Engineer: A methionine in one of the target's loops touches four residues of the binder's tail. What are the two proteins?

Analyst: A GNAT family N-acetyltransferase from Hyellaceae, possibly just one domain, and a 68-residue minibinder with three helices. All structures and outcomes here are model predictions, so experiments might disagree.

Engineer: The target sequence is: MRIIKESNIKLIEYNSAEFQQACQLRYELFFAEHSLPWHIVQDESQADYFHAAILIKNSVVAYGQLVPQDNSVYQISQMVVKPGYQGQNLGSKILLCLIDRAKSAKAIALTLHARTTAVGFYQRFGFQTHGTEFLSATTGIPHITMNKSLSSSLL

The starting binder is: MPFLTPEEREIYEILYRLLRKRGFSDEEVEQVFAVFKDRLKKLYEEGGEEAVRRFHRDLFLDRHEAVN

Predicted starting complex, target first:
């Protein structure tokens, strides 16, 4: 018998210590060099989102969120894997967790803005590109919208 | 904010309304605006208020990094 890594993945609460670690990871990767306020990674609207994390030795090493949109659509956002832990399918496990949660919430579709370098990753999970490339307003990095239908077997 | 042109003041007011809905203080809004002022001016010149709203969404909702 062995412990499967899936036991390290979980939905975490907005006010949890694990959420604080996820915010710290995002802050260090995206915002700390700009001297931006902490509020950028932790604002009150996130209390209404679903948050998934993977912990190794009590540290968050991967994270993503599921954000309600109109018309039973959810957006996947803030996907990140800690440097040093990449190449181990942790992003895949986060993504599958969020997809499962969206199905449980009766979502009919998922949407996201992917870096163009990550399109292949999302395609393996049934996402398709939509529209044209655009630059991130904050970083200038090329992105594209990607969508996944969840209701093909249901009406 | 002292020393803002009329255009910069207009941009600041749009950003202020958006960030206040997220619970940002006046000082936090000023901090964000100060860091991104030149970028926001370019975005506003290219796409008006909608471009500032897109900047706001990107800042909070559109980050996808290192997902492998």
């Amino acid at each position: 018998m062995r412990i499967i890594k899936e036991s390290n993945i979980k939905l975490i609460e907005y006010n949890s210590a694990e959420f604080q670690q996820a915010c710290q990871l995002r802050y260090e990767l995206f915002f700390a060099e700009h001297s931006l306020p902490w509020h950028i990674v932790q604002d009150e609207s996130q209390a209404d989102y679903f948050h998934a994390a993977i912990l190794i030795k009590n540290s968050v090493v991967a994270y993503g969120q599921l954000v309600p949109q109109d018309n039973s659509v959810y957006q996947i956002s803030q996907m990140v894997v800690k440097p040093g832990y990449q190449g181990q399918n942790l992003g895949s496990k986060i993504l599958l967790c969020l997809i499962d949660r969206a199905k449980s919430a009766k979502a009919i579709a998922l949407t996201l803005h992917a870096r163009t370098t990550a399109v292949g990753f999302y395609q393996r999970f049934g996402f398709q590109t939509h529209g044209t490339e655009f630059l991130s307003a904050t970083t200038g990095i090329p992105h594209i919208t990607m969508n996944k239908s969840l209701s093909s077997s249901l009406l | 904010m002292p020393f803002l042109t009329p255009e910069e003041r207009e941009i600041y007011e749009i950003l202020y309304r958006l960030l206040r809905k997220r619970g940002f203080s006046d000082e936090e809004v000023e901090q964000v605006f100060a860091v991104f002022k030149d970028r926001l001016k370019k975005l506003y010149e290219e796409g008006g208020e909608e471009a500032v709203r897109r900047f706001h969404r990107d800042l909070f909702l559109d980050r996808h990094e290192a997902v492998n």

What does G23->K + R63->Y do, in the loop after helix 1 and the tail?

Analyst: It is predicted to improve binding, and becomes the working design. K23 forms a salt bridge with target E44, which glycine hardly reached. Y63 gives up arginine's hydrogen bonds but lies against target F30, F31, T138 and T139, plausible company for an aromatic ring. Either substitution could be responsible.

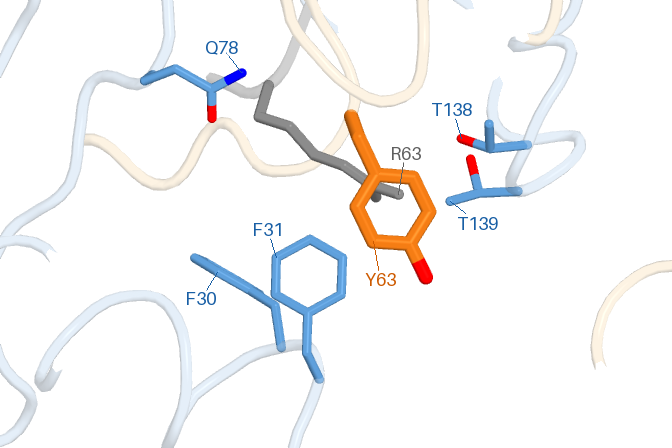
R63->Y near target F30, F31, T138 and T139, with the old side chain gray, the new one orange and the target blue. Only one of the repeated predictions is pictured each time, with dashes for its possible hydrogen bonds; some don't hold up in repeat predictions, and the text doesn't count them.

Engineer: And A66->K, further along the tail?

Analyst: Predicted binding is unchanged, so alanine stays. It has backbone hydrogen bonds to target M79 and V81 and touches V80, whereas lysine only grazes V81 and Q86. Those contacts seem dispensable here.

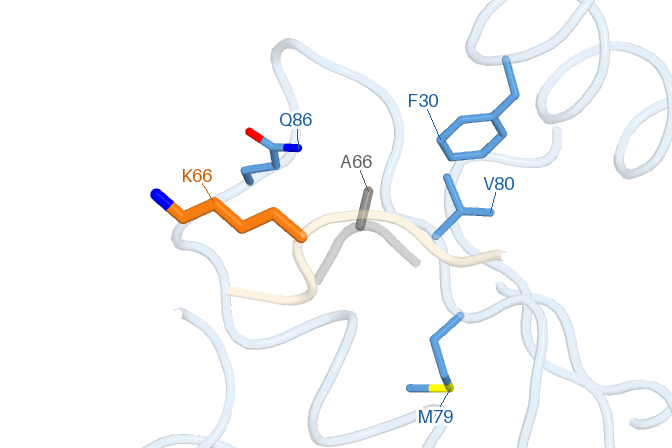
A66->K beside target M79, V80 and Q86.

Engineer: What about F55->Y + L61->A in helix 3?

Analyst: That is expected to be a much weaker binder. Tyrosine hydrogen-bonds to the backbone of target A137 but loses phenylalanine's contact with T138. Alanine loses leucine's contact with target V67 and its backbone bond to S77. Poorer packing at either position may be the cause.

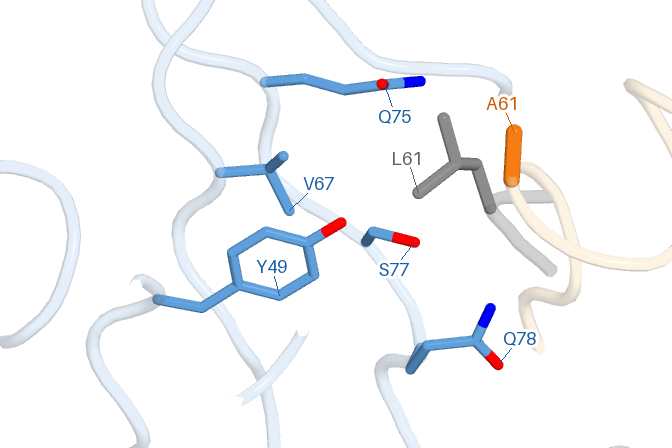
L61->A with target V67, Q75, S77 and Q78.

Engineer: How does E28->I + L43->V fare in helix 2?

Analyst: Predicted binding is sharply reduced. Isoleucine still touches target P37 but cannot make glutamate's hydrogen bond to H39, and the shorter valine loses leucine's hold on target A137. The binder shifts, breaking the K23 salt bridge too.

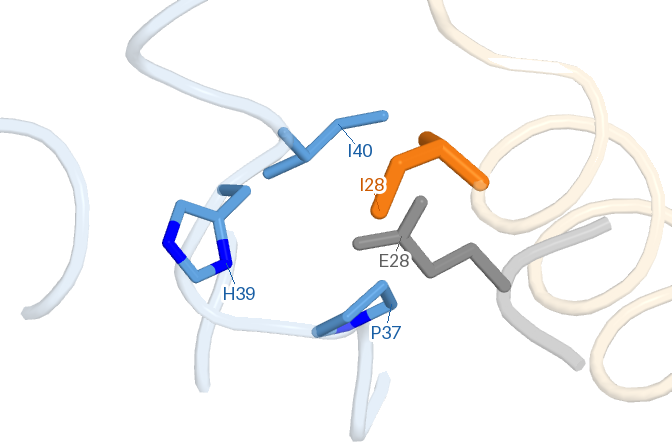
E28->I near target P37, H39 and I40.

Engineer: And F36->Y + F55->S, in helices 2 and 3?

Analyst: The pair is predicted to impair binding severely. Y36 keeps target L36 and adds A137 and T138, but serine largely vacates the spot F55 filled against those two, and the binder moves. Losing that nonpolar bulk may matter, though the added hydroxyl on Y36 could too.

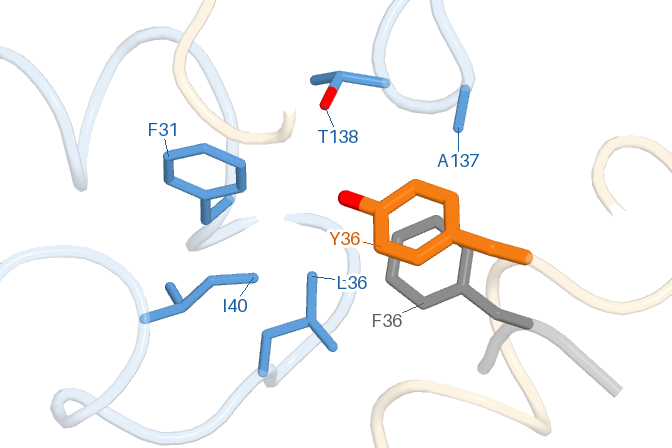
F36->Y with target L36, A137 and T138.

Engineer: What of Q31->H in helix 2 with N68->D at the tail's tip, Q31->H + N68->D?

Analyst: A weaker binder is expected. H31 trades target P37 for L36 and a hydrogen bond to the S35 backbone. D68 slips away from target F121, which asparagine touched, perhaps because a charge suits that ring poorly. The two effects can't be separated.

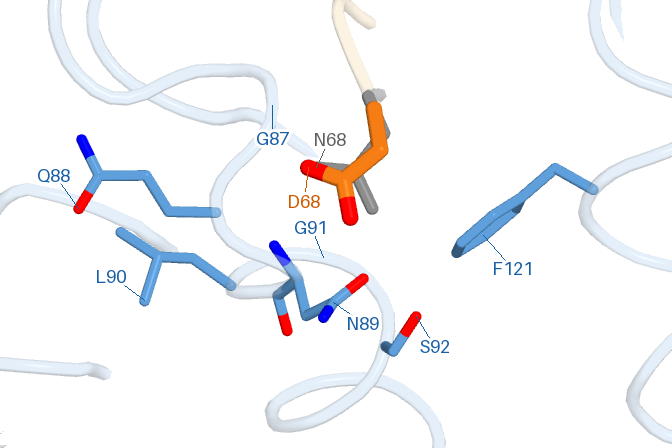
N68->D near target G87, G91 and F121.

Engineer: Does D58->E in helix 3 matter?

Analyst: Predicted binding is about the same, and aspartate is kept. The longer glutamate lets go of target T138 but still hydrogen-bonds to S136 and the A137 backbone. Either acid apparently serves this loop.

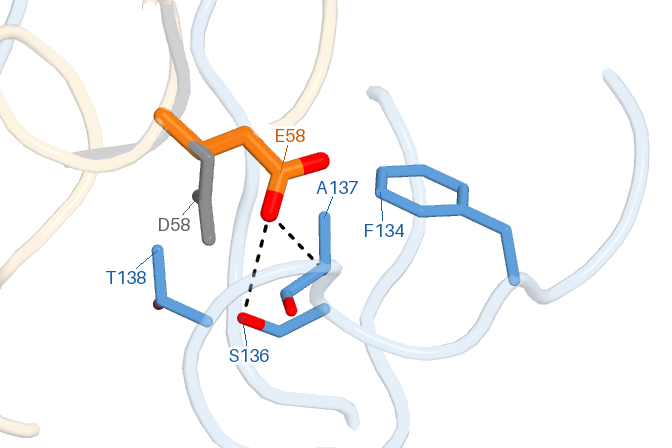
D58->E against target S136, A137 and T138.

Engineer: What happens with E65->S in the tail?

Analyst: Predicted binding is improved, and the working design takes it on. Glutamate hydrogen-bonded to target R115 and Y122. Serine instead pairs backbone to backbone with M79, touches V80 and hydrogen-bonds to the V81 backbone. A small polar side chain probably lets the tail settle along this loop. Binder D62 also gains a hydrogen bond to target S136.

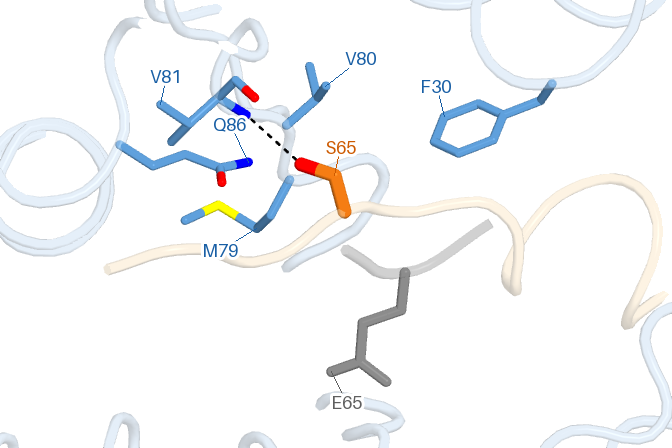
E65->S by target M79, V80 and V81, with the old binder laid onto the new pose.

Engineer: And L61->I, at the end of helix 3?

Analyst: It is predicted to impair binding. Leucine now only brushes the target, and isoleucine gains a backbone hydrogen bond to target S77, but binder D62 loses S136. Branching near the backbone may nudge the tail.

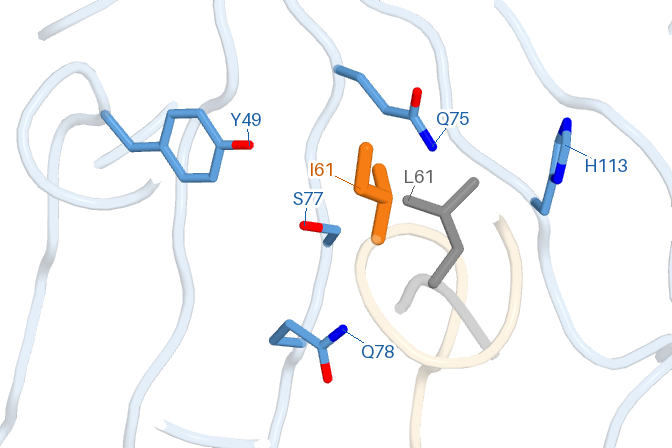
L61->I near target Q75, S77, Q78 and H113.

Engineer: How about D58->M + N68->H?

Analyst: Expect a far weaker binder. Methionine rests on target F134, S136 and A137 without aspartate's hydrogen bonds. H68 touches target F121 but loses asparagine's backbone bond to G87. Both trade polar bonds for packing, which may suit neither spot.

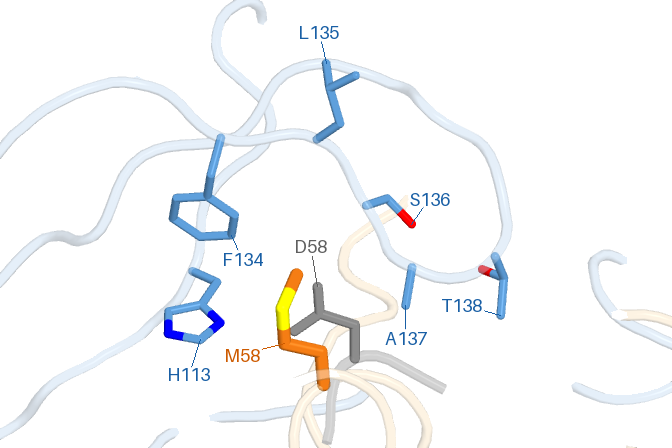
D58->M with target F134, S136, A137 and T138.

Engineer: What does Q31->W do alone?

Analyst: Predicted binding is greatly reduced. Where glutamine touched just target P37, tryptophan adds S35, L36 and a hydrogen bond to the S35 backbone. Yet far away, binder H64 loses contacts with target R115 and H143. The bulky ring may disturb the overall fit.

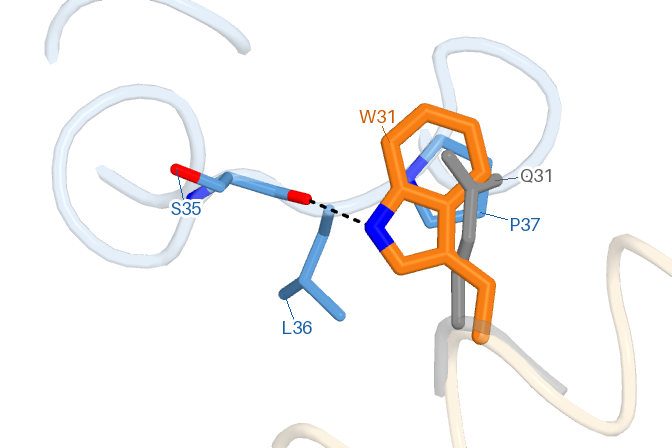
Q31->W against target S35, L36 and P37.

Engineer: And R22->T + L43->M, in helices 1 and 2?

Analyst: Together they are predicted to impair binding heavily. Threonine keeps the backbone bond to target H39 but cannot form arginine's salt bridge with D43. Methionine touches target A137 as leucine did. The lost charge pair is the likelier cause, though it isn't isolated.

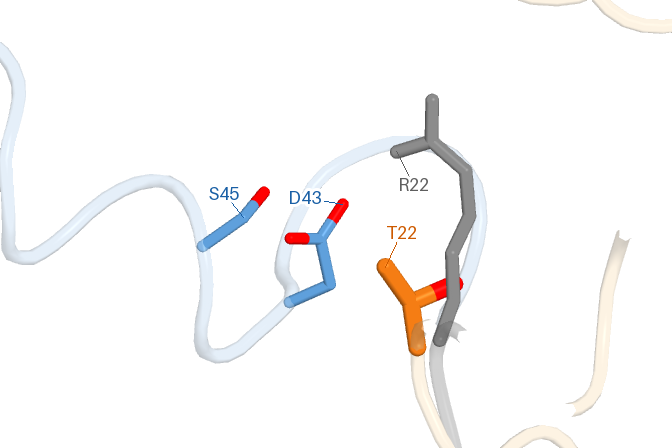
R22->T near target D43 and S45.

Engineer: What about F24->H, in the loop after helix 1?

Analyst: It is expected to be a much weaker binder, with no reliable placement on the target. Phenylalanine sits against target H39 and I40, and a smaller, more polar ring presumably cannot replace that hydrophobic anchor.

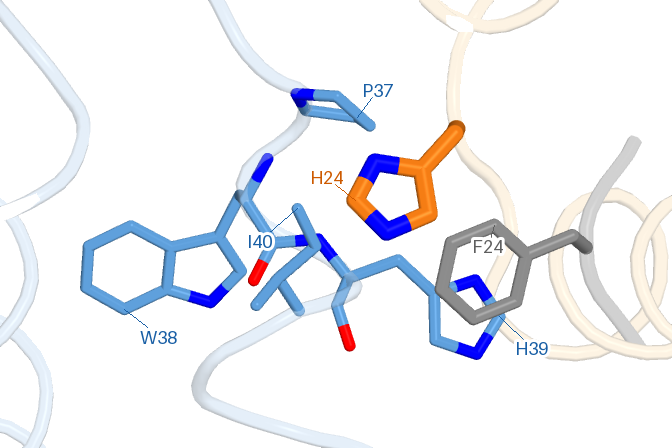
F24->H by target P37, H39 and I40, with the variant laid onto the earlier design's pose.

Engineer: And Y44->F in helix 2, as part of Y44->F + A66->K?

Analyst: Predicted binding holds level, and neither is adopted. Binder position 44 has no lasting target contact with either ring. K66 leans on target Q86, which alanine only skimmed, to no evident benefit.

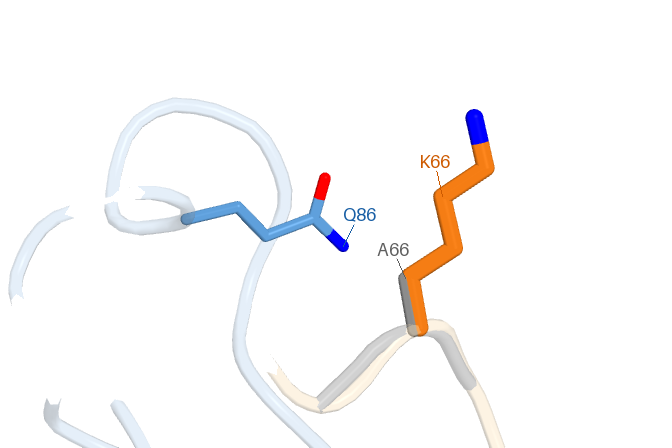
A66->K beside target Q86.

Engineer: How does R54->H + L59->V fare in helix 3?

Analyst: Predicted binding is reduced by a wide margin. Histidine reaches target F134, whereas arginine made only a glancing contact with A137. Leucine spanned target I40 and T138, but valine reaches only I40. It may be too short, though H54 could share the blame.

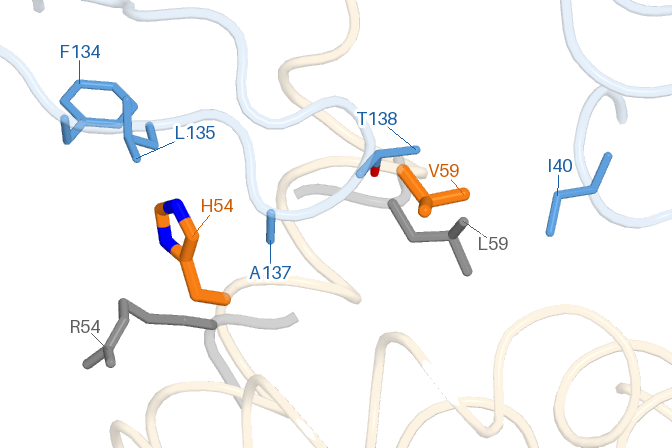
R54->H + L59->V with target I40, F134, A137 and T138.

Engineer: What does H64->N do in the tail?

Analyst: It makes for a weaker predicted binder. Histidine lies against target M79 and R115 and hydrogen-bonds to H143. Asparagine turns to S77 and the backbones of Q78, M79 and H113. Those new bonds apparently don't replace the ring's fit.

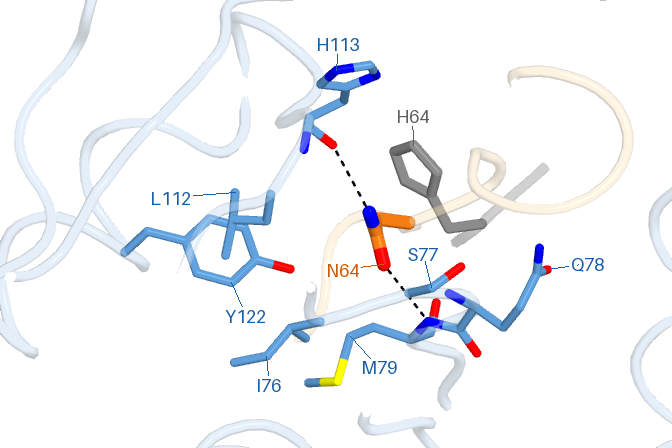
H64->N among target S77, Q78, M79 and H113.

Engineer: And F55->L + L61->I?

Analyst: Predicted binding is essentially unchanged, so the working design stands. Leucine covers target A137 and T138 as phenylalanine did, and I61 gains contact with target H113. The contacts don't explain why isoleucine is tolerated here but not alone.

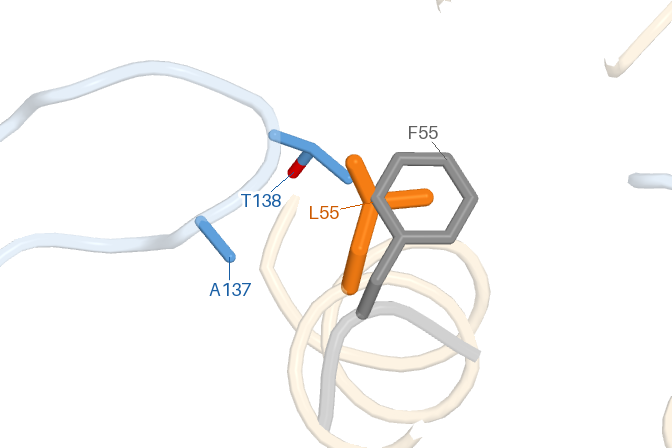
F55->L against target A137 and T138.

Engineer: Which design comes out best overall?

Analyst: The one with G23->K + R63->Y + E65->S. It is predicted to bind better than the start, with a confidently modelled interface: MPFLTPEEREIYEILYRLLRKRKFSDEEVEQVFAVFKDRLKKLYEEGGEEAVRRFHRDLFLDYHSAVN

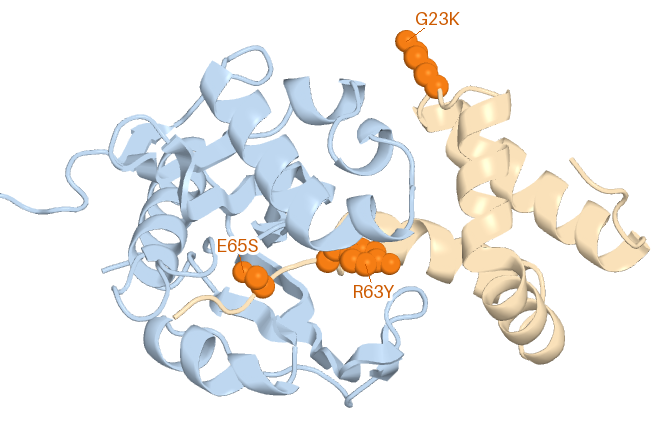
The final complex, target pale blue and binder pale orange, with side chains that differ from the start as orange spheres.

Engineer: So what does this target want from a binder?

Analyst: The predictions favor hydrophobic F24 against target H39 and I40, and, in the tail, histidine at 64 and a small serine at 65 along the M79 loop. With less certainty, since the evidence comes from paired substitutions, they favor positive charges at 22 and 23 facing target D43 and E44, glutamate at 28 by H39, and tyrosine at 63 by F30 and F31. The target loop from S136 to T138 seems best met by phenylalanine or leucine at 55, either acid at 58 and leucine at 59. Binder positions 44 and 66 tolerate the changes tried. The predictions argue against a polar ring at 24, bulk at 31, and probably shrinking the hydrophobic side chains at 55 and 59.